# A helical minibinder against a DUF192 protein

The target was a DUF192 domain-containing protein from Bacteriovoracales, possibly just one domain of it: MRFLLSQTLPSLFPLITLSVMLTGCNSDSASHLDKLKIRKLVLPSGVEIKTYIAKSHQEQKKGLSGVLPQDFSDKEAMLFPMDRMRARQFWMPNTHFNLDIIYLNKDMYVLEIHRNLAHFPKDGPDHLIPRSKTVFSQHVLELKASSPYAQEIQPGMILKFKD

The starting binder had 64 residues: MIKLEFDSKEEALEFARLLTKIYHATDDEEIQDEAESLMNQVEDKTVGMIDEEFQQVLIEFYQR

Co-folded model of the target and the binder:
């Protein structure tokens, strides 16, 4: 509909159409985020964190791989829900920004945090890919390490969903 | 429905290594679900046996 107006109103329609196309395009490298369920965490400051839920094997395996810094904000996170307490280690293949890795128990109590885990923008070799410390935990939450809101999260807190 | 039994801890470890290869070799969610279900049984059958080698296999299986 809007592109058809360029044929009759040439002065502004093409510029509006181009602008809309550029602003409306999601990065292909972050398109998997559009398919995830979302919950909102509420921090002690009252700030709401849009939290992507990576539940399936493929969702968890993908994680934030391929996601560019401009496609993931300081007010966004990814939760990896798990079914039991286990020794857990995360790693950083195909990543483009550093992460804070927040280890949680079943009740969303913060057990430990690996801050500023280095990103790695390649698939390998495997021995070069940064890995988090191994922590006995159930769920895991990831935020940008550069996020000032990640710093509000501290060991001993219980994280709360709005809904 | 699959019920696992092992003659030894070594047999369970070899099976865990196989499950790890299967899990990471496929994009099929159904196969991955089954591999995880079987790995949960392996863990349940080996409760109380903590071995550095076995723990490393589990970390690799569940690595995200």
């Amino acid at each position: 509909m809007r592109f058809l107006l360029s044929q009759t109103l040439p002065s502004l329609f093409p510029l509006i159409t181009l602008s809309v196309m550029l602003t409306g395009c999601n990065s292909d490298s972050a398109s998997h985020l559009d398919k995830l369920k979302i919950r909102k965490l509420v921090l002690p400051s009252g700030v709401e964190i849009k939290t992507y839920i990576a539940k399936s094997h493929q969702e968890q395996k993908k994680g934030l791989s391929g996601v560019l810094p401009q496609d993931f904000s300081d007010k966004e996170a990814m939760l990896f829900p798990m079914d039991r307490m286990r020794a857990r280690q995360f790693w950083m293949p195909n990543t483009h920004f550093n992460l804070d890795i927040i280890y949680l128990n079943k009740d969303m109590y913060v057990l430990e945090i690996h801050r500023n885990l280095a990103h790695f923008p390649k698939d390998g070799p495997d021995h070069l890919i940064p890995r988090s410390k191994t922590v006995f935990s159930q769920h895991v939450l990831e935020l940008k390490a550069s996020s000032p809101y990640a710093q509000e999260i501290q060991p001993g807190m219980i994280l709360k969903f709005k809904d | 429905m699959i019920k696992l039994e092992f003659d030894s801890k070594e047999e369970a470890l070899e099976f865990a290594r196989l499950l790890t290869k299967i899990y990471h070799a496929t994009d099929d969610e159904e196969i991955q679900d089954e591999a995880e279900s079987l790995m949960n049984q392996v863990e349940d059958k080996t409760v109380g046996m903590i071995d550095e080698e076995f723990q490393q296999v589990l970390i690799e299986f569940y690595q995200r």

The site included a target helix carrying H57, Q58, Q60 and K61, and a stretch of loop and strand from F80 to W91. Binder helix 2 ran past target H57 toward R84 and R86, while helix 3 and the tail met target R86 to W91. Every structure and binding effect described here was predicted by computation, not measured.

Each step mutated the parent sequence, meaning the best binder so far, and was compared with it.

## The H57 patch and the binder's tail

Step 1, Q32I+E36A+Y62H, was strongly disfavored by the calculation. I32 and A36 still lay against target H57, and H62 kept the hydrogen bond to target R86. However, the bond from Q32 to target Q58 disappeared, as did those from binder Y23 and E29 to target H57 and S56. Weakening this polar network may have outweighed new salt bridges elsewhere, though no single mutation could be blamed.

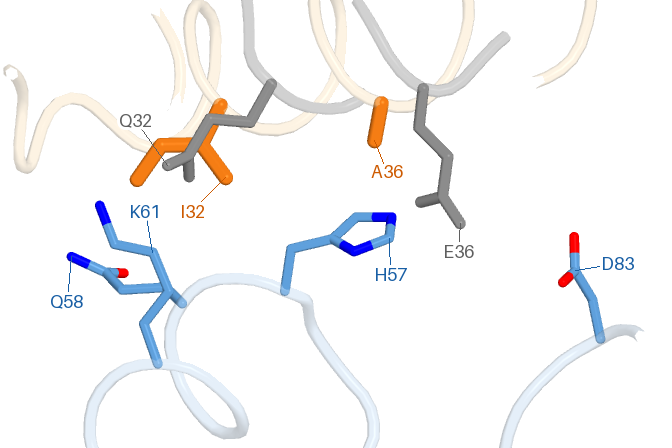
Q32I and E36A near target H57, Q58, K61 and D83, with old side chains gray, new ones orange and target residues blue. Throughout, dashed lines are the polar contacts of just the one model drawn; only those that persist from model to model count as bonds in the text.

In step 2, E29M was predicted to be very damaging. E29 had hydrogen-bonded to target S56 and to the backbone of H57 and Q58. A carboxylate suits the exposed backbone NH groups at the start of a helix, and methionine is a poor substitute. The mutant could not be placed reliably on the target.

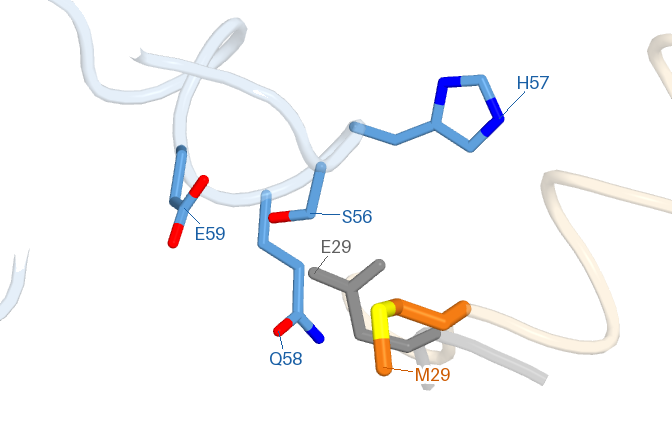
E29M beside target S56, H57, Q58 and E59.

The calculation disfavored R64G in step 3. The terminal arginine had hydrogen-bonded to target Q60, rested against F90 and paired backbone to backbone with W91. Glycine only grazed these residues. With no side chain and more backbone freedom, it probably held the tail in place less well.

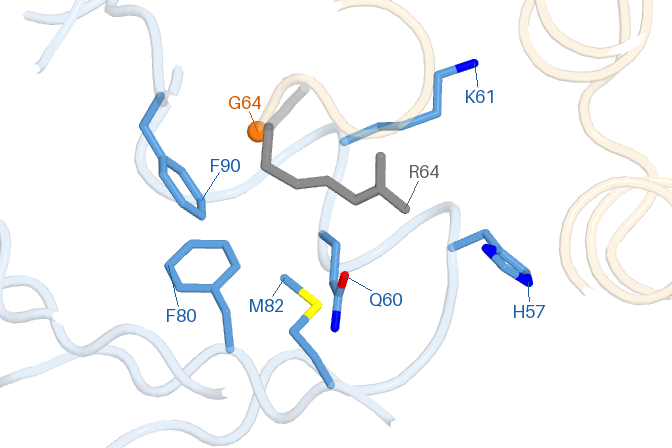
R64G among target Q60, K61, F80, M82 and F90.

## Around target K61 and W91

H24W, in step 4, was predicted to be helpful and entered the parent sequence. Histidine had hardly reached target K61, whereas tryptophan lay against it. A broad aromatic ring can cover the hydrocarbon portion of a lysine, which may have contributed.

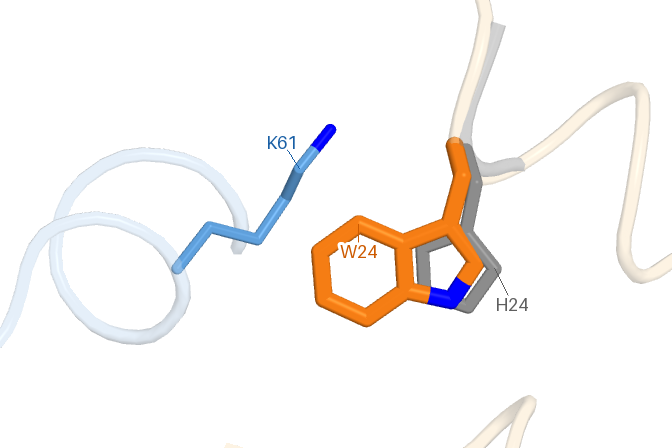
H24W next to target K61.

Step 5 tested W24Q, which was predicted to be harmless, and the parent kept W24. Glutamine made little contact with target K61, and binder Y23 and T26 also lost their hold on that lysine. The contacts did not explain this tolerance, which cautioned against treating the ring as essential.

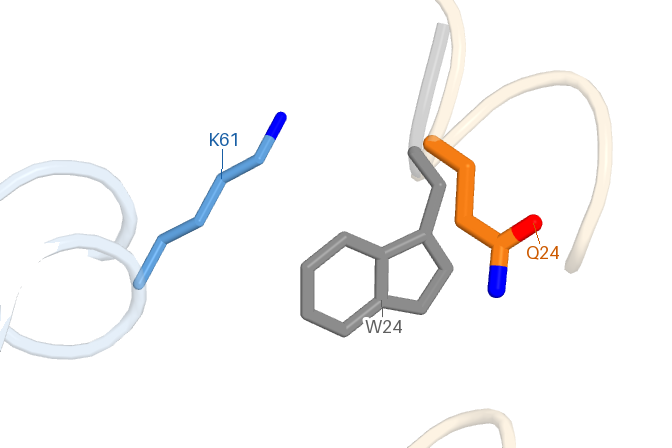
W24Q next to target K61.

In step 6, Q63M was favored by the calculation and carried forward. Glutamine had hydrogen-bonded to target Q89 and touched W91. Methionine gave up that bond but nestled against Q89, F90, W91 and R131, while binder E60 gained a salt bridge to R131. A flexible, nonpolar side chain seemed to suit this partly aromatic surface.

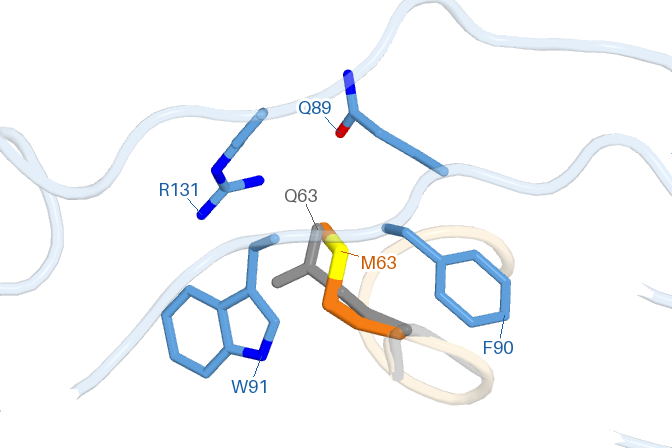
Q63M with target Q89, F90, W91 and R131.

## Helix 2 and the loop before it

D27S was predicted to be tolerated in step 7, without displacing the parent. Aspartate had formed a salt bridge with target K61 and a hydrogen bond with Q58, while serine merely brushed Q58. Exposed charge pairs often add little, because water competes for both partners.

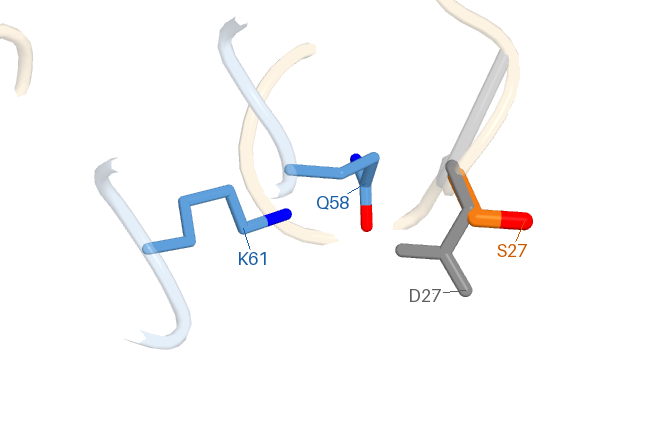
D27S near target Q58 and K61.

Step 8, N40S, made no appreciable difference to the prediction and was not kept. The shorter serine lost the hydrogen bond to target R86 and most contact with R84. Binder E36 gained a bond to target H57, which may have compensated.

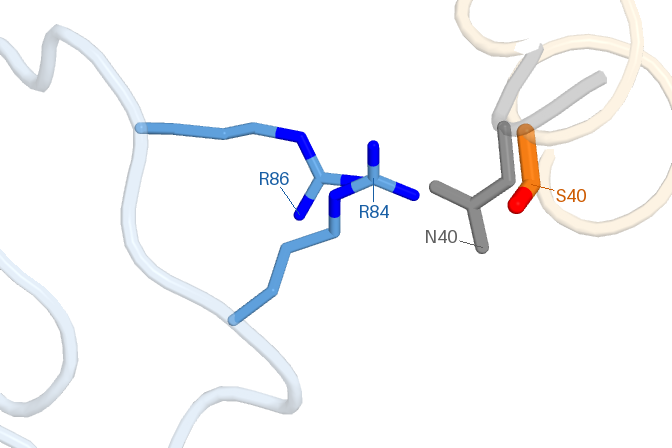
N40S near target R84 and R86.

For E29H, in step 9, the predicted harm was large. Histidine touched target Q58 but reproduced none of glutamate's hydrogen bonds, and binder Y23 and Q32 lost contact with target H57. Together with E29M, this suggested that the carboxylate anchored the surrounding patch and that polarity alone was insufficient.

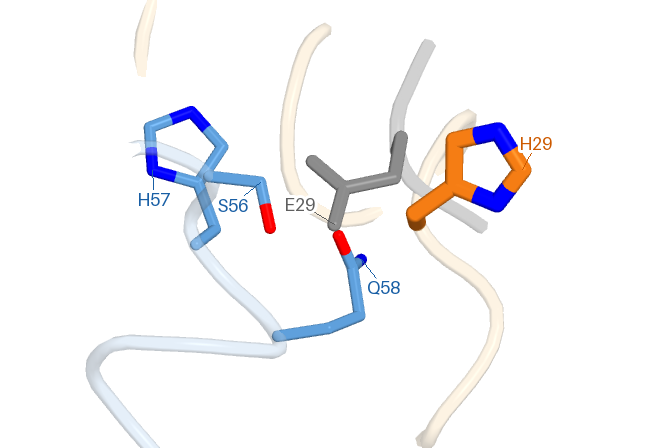
E29H beside target S56, H57 and Q58.

## Helix 3 and the periphery

Step 10, A25S+Q55L+Y62F, was predicted to be advantageous, and all three mutations joined the parent sequence. Position 25 made no lasting target contact, and position 55 only skimmed target A87, both before and after. F62 stayed against target R86 without tyrosine's hydrogen bond. The hydroxyl thus looked dispensable, but the contacts neither explained the gain nor showed which mutation produced it.

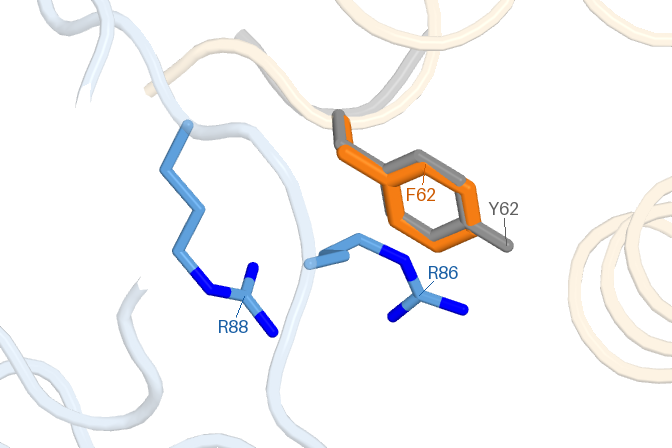
Y62F near target R86 and R88, with the old binder laid onto the new pose.

F62V was predicted to be harmful in step 11. Valine still touched target R86, but a small, branched side chain cannot offer the flat face that an aromatic ring presents to an arginine. Losing that face was a plausible cause.

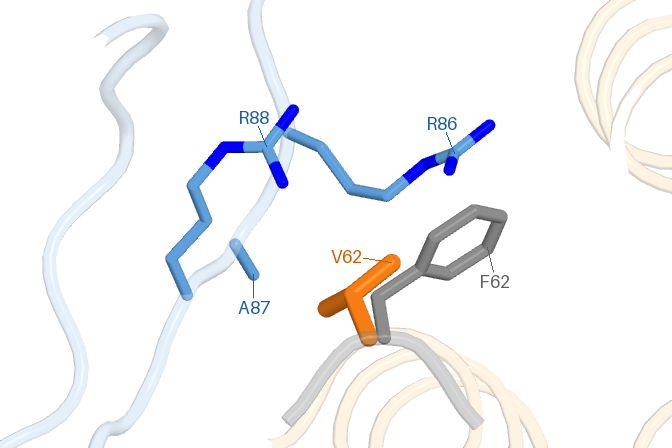
F62V with target R86, A87 and R88.

In step 12, the calculation was indifferent to D7E, so D7 stayed. Neither side chain at this loop position engaged the target consistently, and the charge was unchanged.

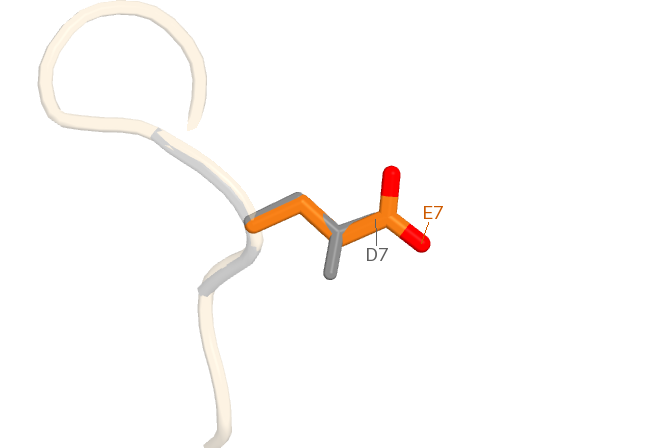
D7E, with the old binder laid onto the new pose and no target residue close enough to draw.

## Across the H57 and R86 patches

D33S, in step 13, was predicted to be harmless but was not adopted. Serine lost aspartate's hydrogen bond to target H57 and scarcely reached the ring. Other binder residues also surrounded H57, perhaps making this bond redundant.

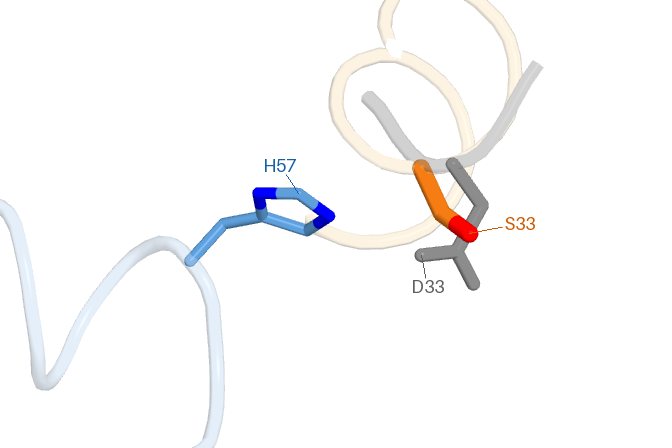
D33S beside target H57.

The calculation disfavored step 14, T20L+S25Y+I59T. Positions 20 and 25 had no persistent target contact in either version. I59 had fitted against target A87, Q89 and T134, whereas the smaller, more polar threonine retained only Q89. Reduced packing was a reasonable suspect, although I59T was never tested alone.

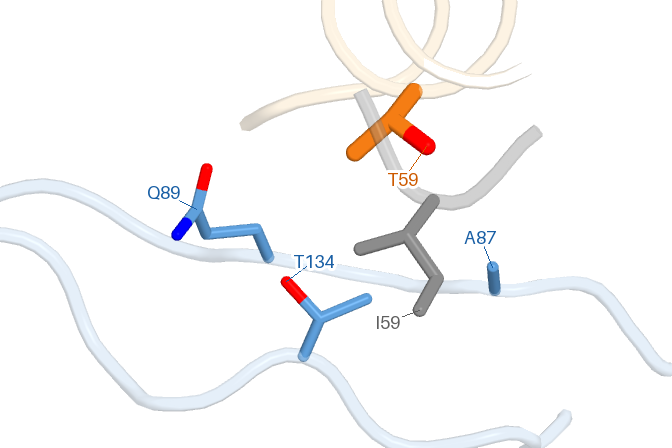
I59T among target A87, Q89 and T134.

Step 15, E36H+F62W+R64V, was predicted to be damaging. H36 still met target H57 and removed a negative charge near target D83, and W62 stayed against target R86. V64 preserved the tail's packing and backbone pairing with target W91 but lost the hydrogen bond to Q60. Binder Y23 also let go of target H57. The cost could not be divided among the mutations.

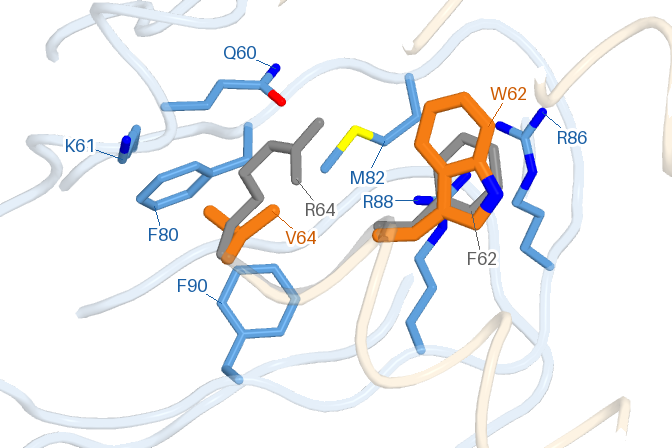
R64V and F62W with target Q60, K61, F80, M82, R86, R88 and F90.

W24I+D33S+F62Q was heavily disfavored by the calculation in step 16. I24 hardly touched target K61, S33 no longer held target H57, and binder E29 lost its bond to target S56. Q62 kept contact with target R86 and added a hydrogen bond to R88, but lacked a ring. Since D33S alone had been tolerated, the other mutations, or the combination, probably accounted for the loss.

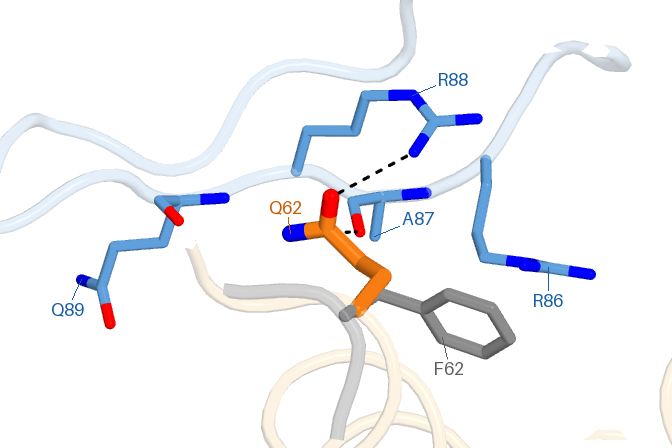
F62Q with target R86, A87, R88 and Q89.

In step 17, F62L was predicted to be harmful. Where phenylalanine had rested on target R86, leucine made only glancing contact with R86 and R88. As with valine, being hydrophobic was apparently not enough, which pointed to the shape of the ring.

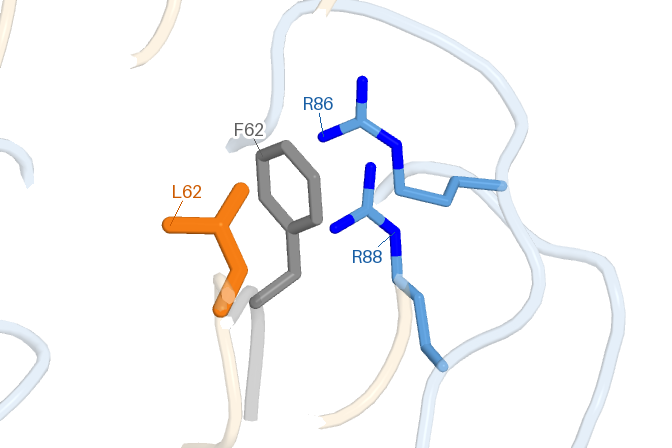
F62L near target R86 and R88.

## The margins of the interface

Step 18, T20Y, was predicted to be tolerated and left the parent sequence unchanged. Neither threonine nor the larger tyrosine at this helix 1 position formed a stable target contact.

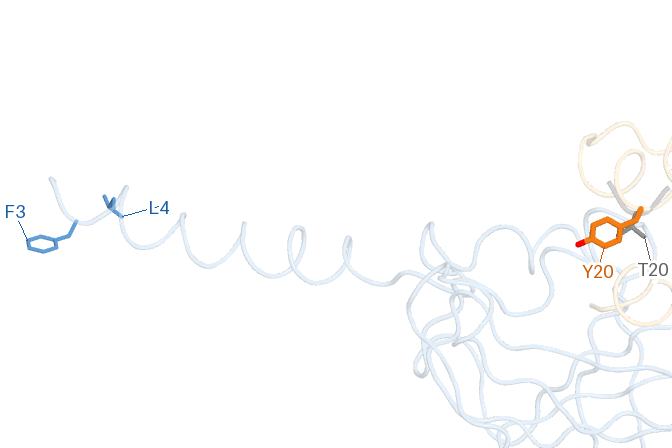
T20Y with target F3 and L4.

E60V had a neutral predicted effect in step 19 and was not retained. In this parent, binder E60 only brushed target R131, as did valine. The salt bridge seen in step 6 therefore seemed to be incidental.

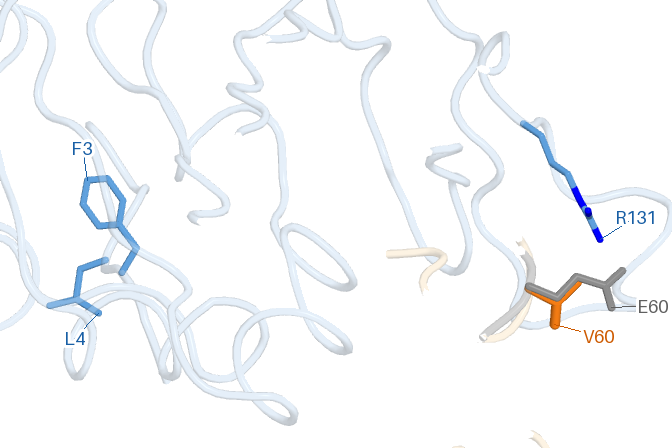
E60V with target F3, L4 and R131.

## What the predictions favored

The best design came from step 10 and carried H24W+A25S+Q55L+Y62F+Q63M. The calculation favored it strongly over the start and modelled its interface with confidence.

Its sequence was: MIKLEFDSKEEALEFARLLTKIYWSTDDEEIQDEAESLMNQVEDKTVGMIDEEFLQVLIEFFMR

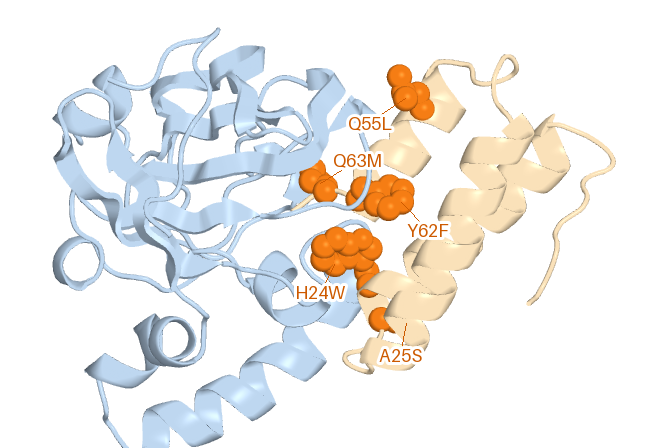
The whole final complex, with the target pale blue, the binder pale orange and side chains that differ from the start shown as orange spheres.

Above all, the predictions favored glutamate at binder position 29, bonding to target S56 and the backbone of H57 and Q58. Binder Y23 and Q32 supported this patch, although neither was mutated alone. Along the target strand, the calculation preferred phenylalanine at 62 against R86 and methionine at 63 against F90 and W91. It also favored keeping R64, which reached target Q60 and paired with the W91 backbone. I59 appeared useful on weaker evidence.

At binder position 24, tryptophan beside target K61 was preferred to histidine, though glutamine did about as well. Binder E43 and D44 complemented the charges of target R84 and R86 but went untested. Positions 7, 20, 27, 33, 40 and 60 each tolerated the single substitution tried.

The predictions argued against replacing the carboxylate at 29, putting valine or leucine at 62, or ending the binder in glycine.